Nanobody variants against an IPT/TIG domain-containing protein

The target was an IPT/TIG domain-containing protein from Streptomycetaceae.

Target sequence, possibly a single domain: MSLHIDSIEPPQGEEGQQWVTLRGELDQVTTVCWGDAELSAKDWYEETYPDGHTELDVTVPAGRGTVHVVAFGGGEKSNDVEFTYV

Starting nanobody, numbered sequentially along the chain: QWQLVESGGGLVQAGGSLRLSCTASGRGADLGFMGWYRQTAGNEREWVAFIAKSGSAHYADSVKGRFTISRDNAKNTVYLQMNSLKPEDTAVYYCARDDFSSLDSDDYYYWGQGTPVTVSS

Here is the predicted structure of the unmutated complex.
Amino acid sequence: MSLHIDSIEPPQGEEGQQWVTLRGELDQVTTVCWGDAELSAKDWYEETYPDGHTELDVTVPAGRGTVHVVAFGGGEKSNDVEFTYV
Amino acid sequence: QWQLVESGGGLVQAGGSLRLSCTASGRGADLGFMGWYRQTAGNEREWVAFIAKSGSAHYADSVKGRFTISRDNAKNTVYLQMNSLKPEDTAVYYCARDDFSSLDSDDYYYWGQGTPVTVSS
Repeated sequence: MSLHIDSIEPPQGEEGQQWVTLRGELDQVTTVCWGDAELSAKDWYEETYPDGHTELDVTVPAGRGTVHVVAFGGGEKSNDVEFTYV
Repeated sequence: QWQLVESGGGLVQAGGSLRLSCTASGRGADLGFMGWYRQTAGNEREWVAFIAKSGSAHYADSVKGRFTISRDNAKNTVYLQMNSLKPEDTAVYYCARDDFSSLDSDDYYYWGQGTPVTVSS
């Protein structure tokens, strides 16, 4: 699959924290599932760099514990990465 | 405690249609984020379609335009309408509840038993 999350930075934080950045092959992402939260393009800022990688800068949604973050778009489902609420 | 039960699979000729159903039942049987996957012998399960709690749907490129996922929250049921079926669609189809809040990645999918689909040429 070409849709891929390489990293989530920082991998921990509080609800409402700005910014947590998803980096990877994410230029076609339209939905991010973040634990129980569903995020869409209105919920992030997006930048694609000349080398082709994309960053999605997200405000951390409501949640607790450690959750999985998974992206969808372009006919693909990404790997998951973990995020921990502190 | 709760379970997913798929139904609607069977044998169909290429170009035909099938509708799969997946019903969640038991204590705590809210649908959540739901997906359809399929598997052929000797291969890993392949993602087919996803439907978010909002009803927003995503499809693998191989089925886009032919398959439609939908949900009926009142019935705790997810459907996969499969049109213009091809022999390549032959597989066991599984529905899954995607629980992205689980810490254990091996357990964040809750699977049904599967429903076999055979598409003959």

Every structure and outcome here was computed, and none was checked by experiment.

The first step was S56T in the binder's CDR2 loop, where serine only grazed the target's E38. The mutation was computed to be favorable, and the variant became the running best. Threonine formed a hydrogen bond with E38, perhaps because its branched side chain held the hydroxyl in a better orientation.

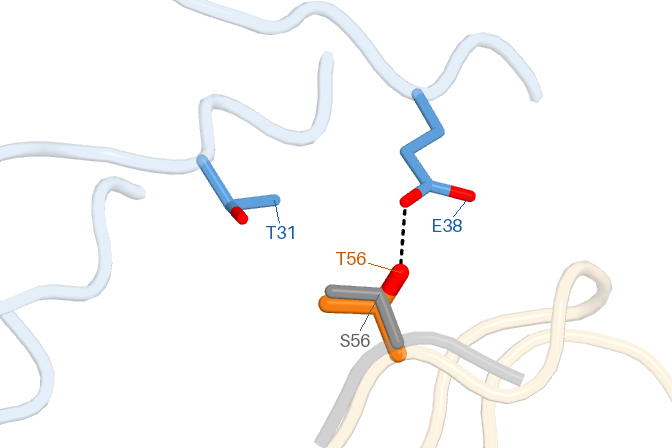
S56T beside target T31 and E38, with the old side chain in gray, the new one in orange and target residues in blue. Throughout, dashed lines are the polar contacts of just the one model drawn; the description keeps to bonds found in a majority of the models.

Next came F100L in CDR3. Phenylalanine lay against the target's C33, G35, H68 and V70, and shared a backbone hydrogen bond with H68. By the model, the variant was far less likely to bind. Leucine only brushed H68, and the binder shifted, its F33 and A52 losing their packing against target E38. The smaller side chain probably could not cover the same surface.

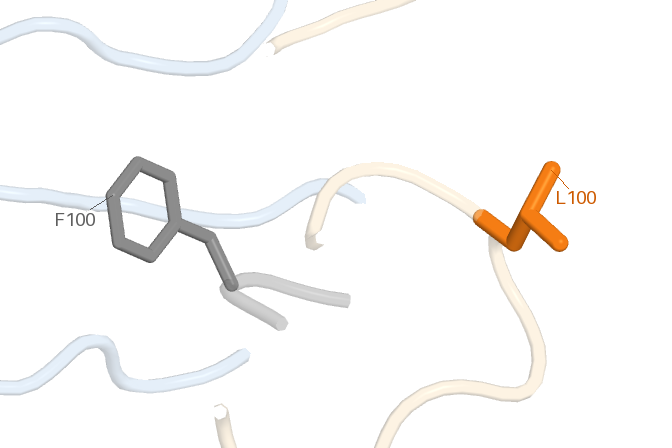
F100L, with the old binder laid onto the new pose and no target residue close enough to draw.

S101D changed a CDR3 serine that touched target G35 and hydrogen-bonded to D36. The computed effect was about neutral, and serine stayed. Aspartate kept the G35 contact but put a negative charge near D36 in place of the bond, suggesting that this contact mattered little.

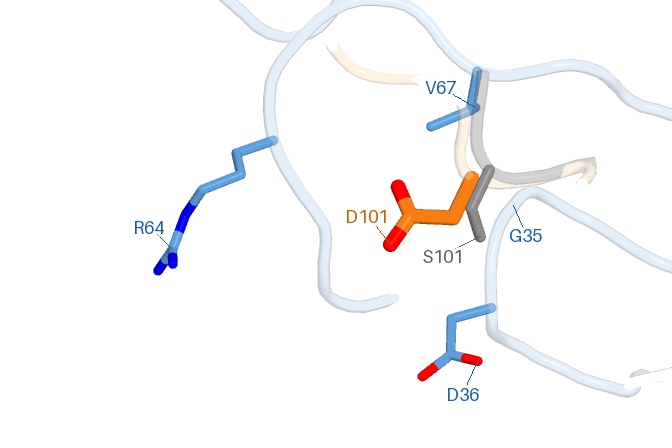
S101D with target G35, D36, R64 and V67.

F100K replaced the CDR3 ring resting on target C33, G35, H68 and V70 with lysine. This was computed to be highly unfavorable. No reliable binding pose emerged, possibly because a flexible, charged side chain suited this largely nonpolar patch poorly.

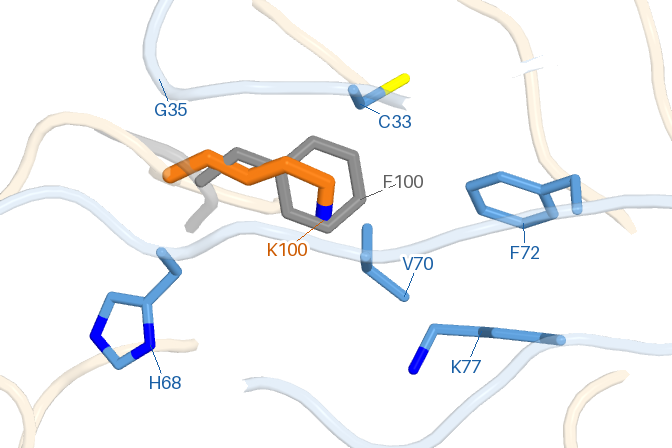
F100K with target C33, G35, H68, V70, F72 and K77.

Y59F + F100L paired a mutation in CDR2, where tyrosine skimmed target G75 and E76, with leucine at the same CDR3 patch. The pair left the design much less likely to bind, by the model. Binder F59 grazed G75, while L100 kept G35, H68 and the backbone bond but missed C33 and V70. Given its effect alone, F100L could account for the drop.

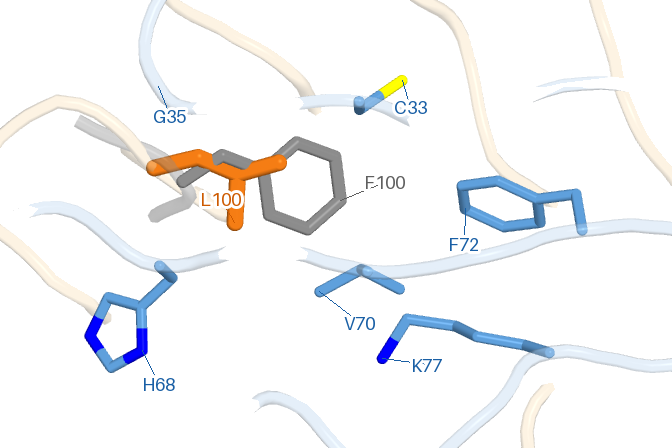
F100L from Y59F + F100L, with target C33, G35, H68, V70, F72 and K77.

A52Y put tyrosine in CDR2 where alanine sat against target E38. The model found it strongly unfavorable. The binder could not be placed with confidence, and a plausible reading is that the large ring lacked room.

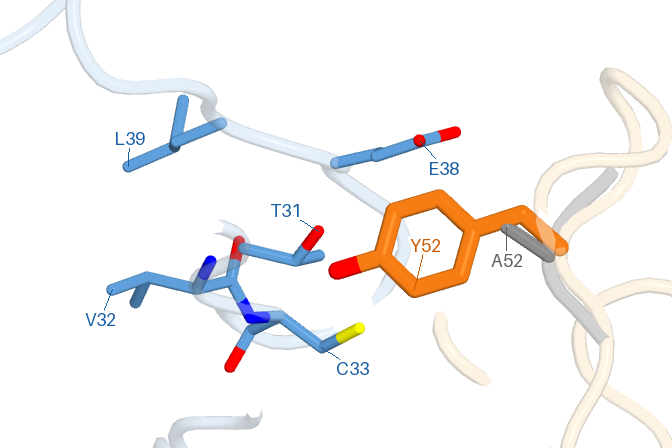
A52Y laid onto the earlier design's pose, with target T31, V32, C33, E38 and L39.

F50Y added a hydroxyl to a CDR2 ring in contact with target C33 and F72. Binding became far less likely, by the model. There was no dependable pose to inspect, but burying a polar group against these nonpolar residues may have been costly.

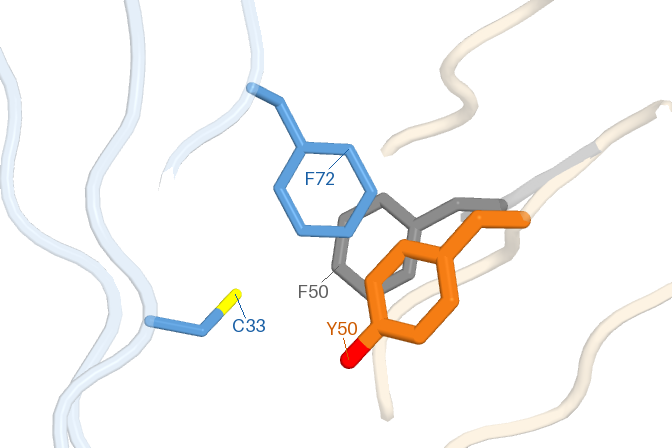
F50Y with target C33 and F72.

H58F + F100L combined the CDR3 leucine substitution with a change to a CDR2 histidine, which hydrogen-bonded to target T31 and packed against T31 and F72. Together they were computed to be very unfavorable. F58 kept the packing without the bond, and L100 again missed target C33 and V70. Other losses included the bond from binder Y37 to target K77. This step could not separate the two mutations' effects.

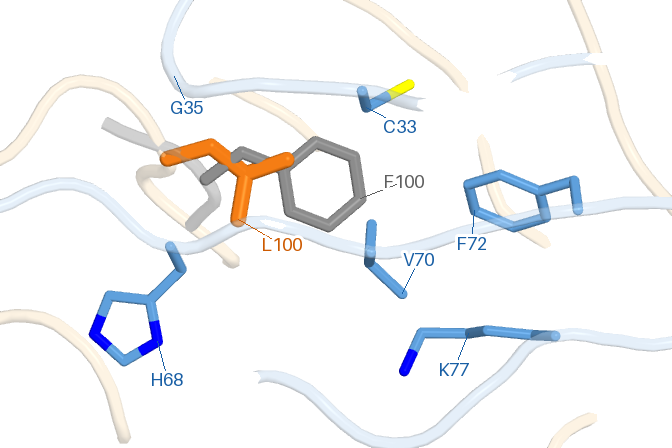
F100L from H58F + F100L, with target C33, G35, H68, V70, F72 and K77.

H58D + D104N altered the same histidine beside target T31 and F72, along with a CDR3 aspartate that had no lasting target contact. The model rated this variant far less likely to bind. D58 turned to target G73 and bonded to its backbone, N104 stayed uninvolved, and binder T56 lost its bond to E38. Losing the histidine's contacts seemed the likelier cause, though neither mutation was tried alone.

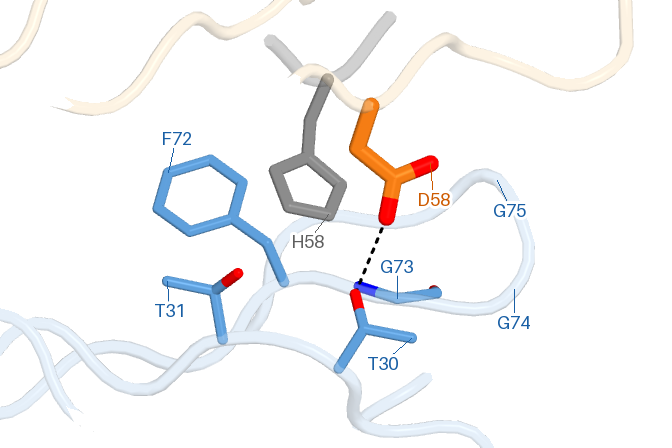
H58D with target T30, T31, F72, G73, G74 and G75.

D99I replaced a CDR3 aspartate that made no consistent target contact in the running best. The predicted chance of binding hardly moved, and the mutation was not kept. Isoleucine did reach target C33 and V70, so added nonpolar contact was apparently not enough in itself.

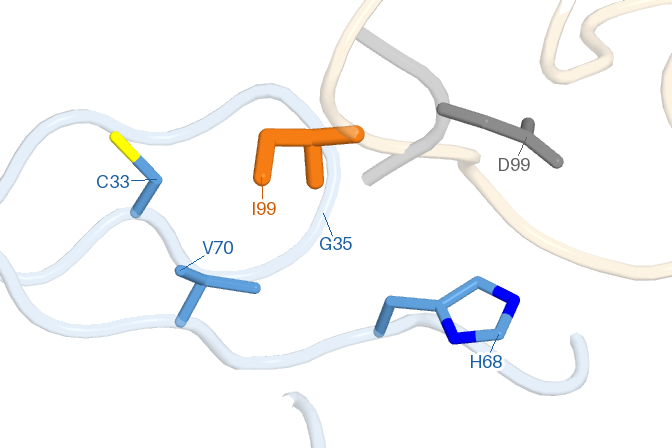
D99I with target C33, G35, H68 and V70.

A57T + D98Y changed a CDR2 alanine with no stable target contact and a CDR3 aspartate that lightly touched target K77. The pair was computed to be favorable and joined S56T in the running best. T57 remained uninvolved, Y98 packed against K77, and binder Y108 gained packing against target D80. Some contacts disappeared, including the bond from binder Y37 to K77. A ring along lysine's hydrocarbon stem may have helped, but neither mutation could be credited separately.

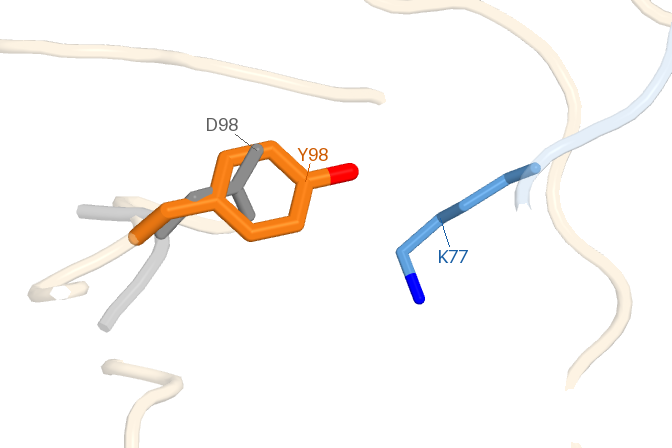
D98Y with target K77.

Y109L exchanged a CDR3 tyrosine that both leaned on target K77 and hydrogen-bonded to it. By the model, the result was more likely to bind, and it became the running best. Leucine had no persistent target contact, but neighboring Y108 gained a hydrogen bond to K77. Removing one ring may have let the other settle better around the lysine.

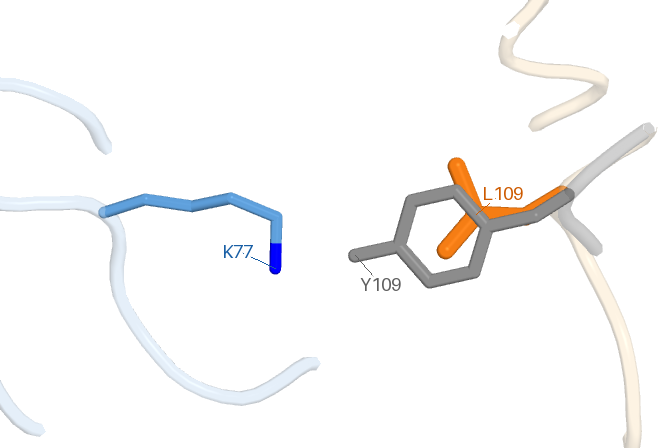
Y109L with target K77.

D99L returned to the CDR3 aspartate, which by now just brushed target H68. The mutation was computed to be roughly neutral, so aspartate remained. Leucine made the same glancing contact and, like isoleucine, suggested a tolerant position.

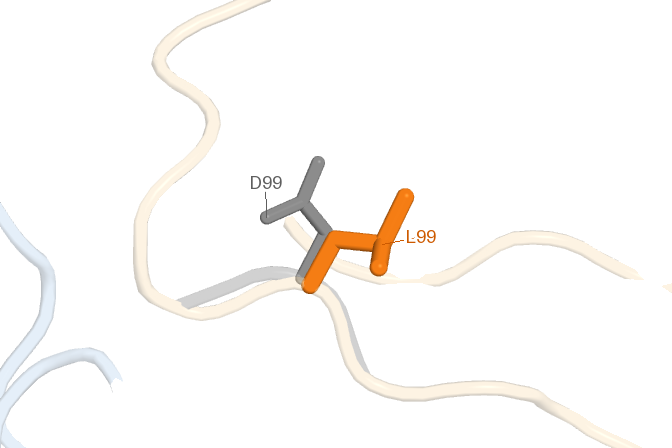
D99L, with no target residue close enough to draw.

F50K put lysine in place of the CDR2 ring against target C33 and F72. The computed effect was severely unfavorable. As with tyrosine, no trustworthy pose was found, consistent with a site that disfavors polar groups.

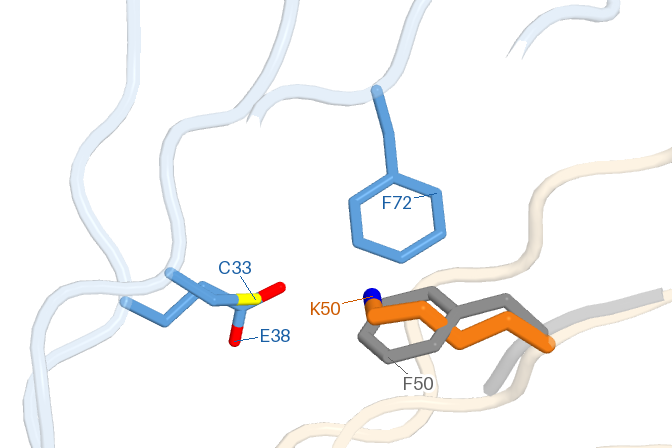
F50K with target C33, E38 and F72.

H58F was then made alone, replacing the CDR2 histidine that bonded to target T31 and rested on T31 and F72. The variant was much less likely to bind, by the model. Phenylalanine touched both residues and G73 as well, but could not form the hydrogen bond. Aspartate had also lost that bond to T31, pointing to it as an important part of histidine's role.

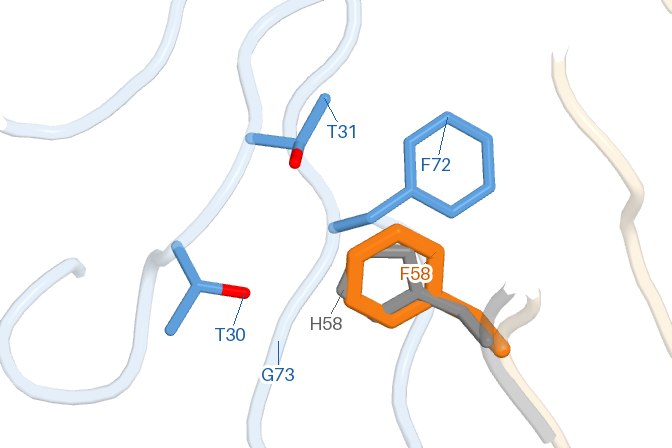
H58F with target T30, T31, F72 and G73.

F100H placed a smaller, more polar ring at the CDR3 position covering target C33, G35, H68 and V70. It was computed to be unfavorable and was not kept. Histidine touched G35 and D36, giving up the other contacts and the backbone bond to H68. It probably matched the nonpolar patch less well than phenylalanine.

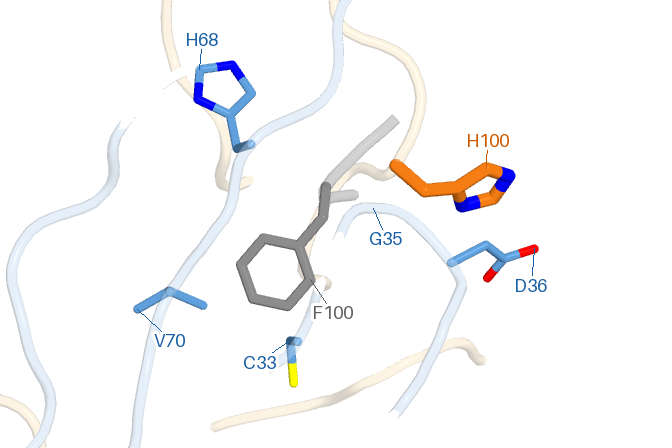
F100H with target C33, G35, D36, H68 and V70.

The best design overall carried S56T + A57T + D98Y + Y109L. By the model, it was far more likely to bind than the start, and its interface was predicted with confidence.

Final sequence: QWQLVESGGGLVQAGGSLRLSCTASGRGADLGFMGWYRQTAGNEREWVAFIAKSGTTHYADSVKGRFTISRDNAKNTVYLQMNSLKPEDTAVYYCARYDFSSLDSDDYLYWGQGTPVTVSS

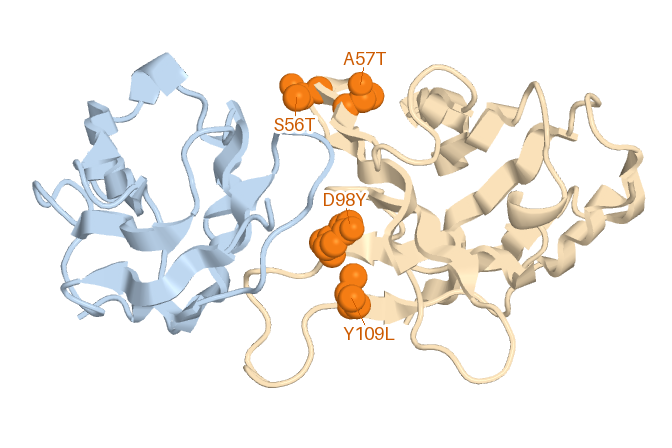
The whole final complex, with the target in pale blue, the binder in pale orange and side chains that differ from the start as orange spheres.

The predictions favored phenylalanine at binder position 100, covering target C33, G35, H68 and V70, and at position 50, against C33 and F72. They also favored histidine at 58, able both to pack and to bond to target T31, and a small residue at 52. Binder F33 lay against target C33, D36 and E38, and framework W47 against F72 and G75 through K77, though neither was varied.

Around that core, the model preferred threonine at binder position 56, joining S54 in bonding to target E38. Near target K77 it favored Y98, tested only together with T57, and leucine at 109, with Y108 supplying the hydrogen bond. Binder positions 99 and 101 tolerated the mutations tried without gain. The predictions argued against smaller or charged replacements at 100, polar groups at 50, a bulky ring at 52, and side chains at 58 that gave up the bond to target T31.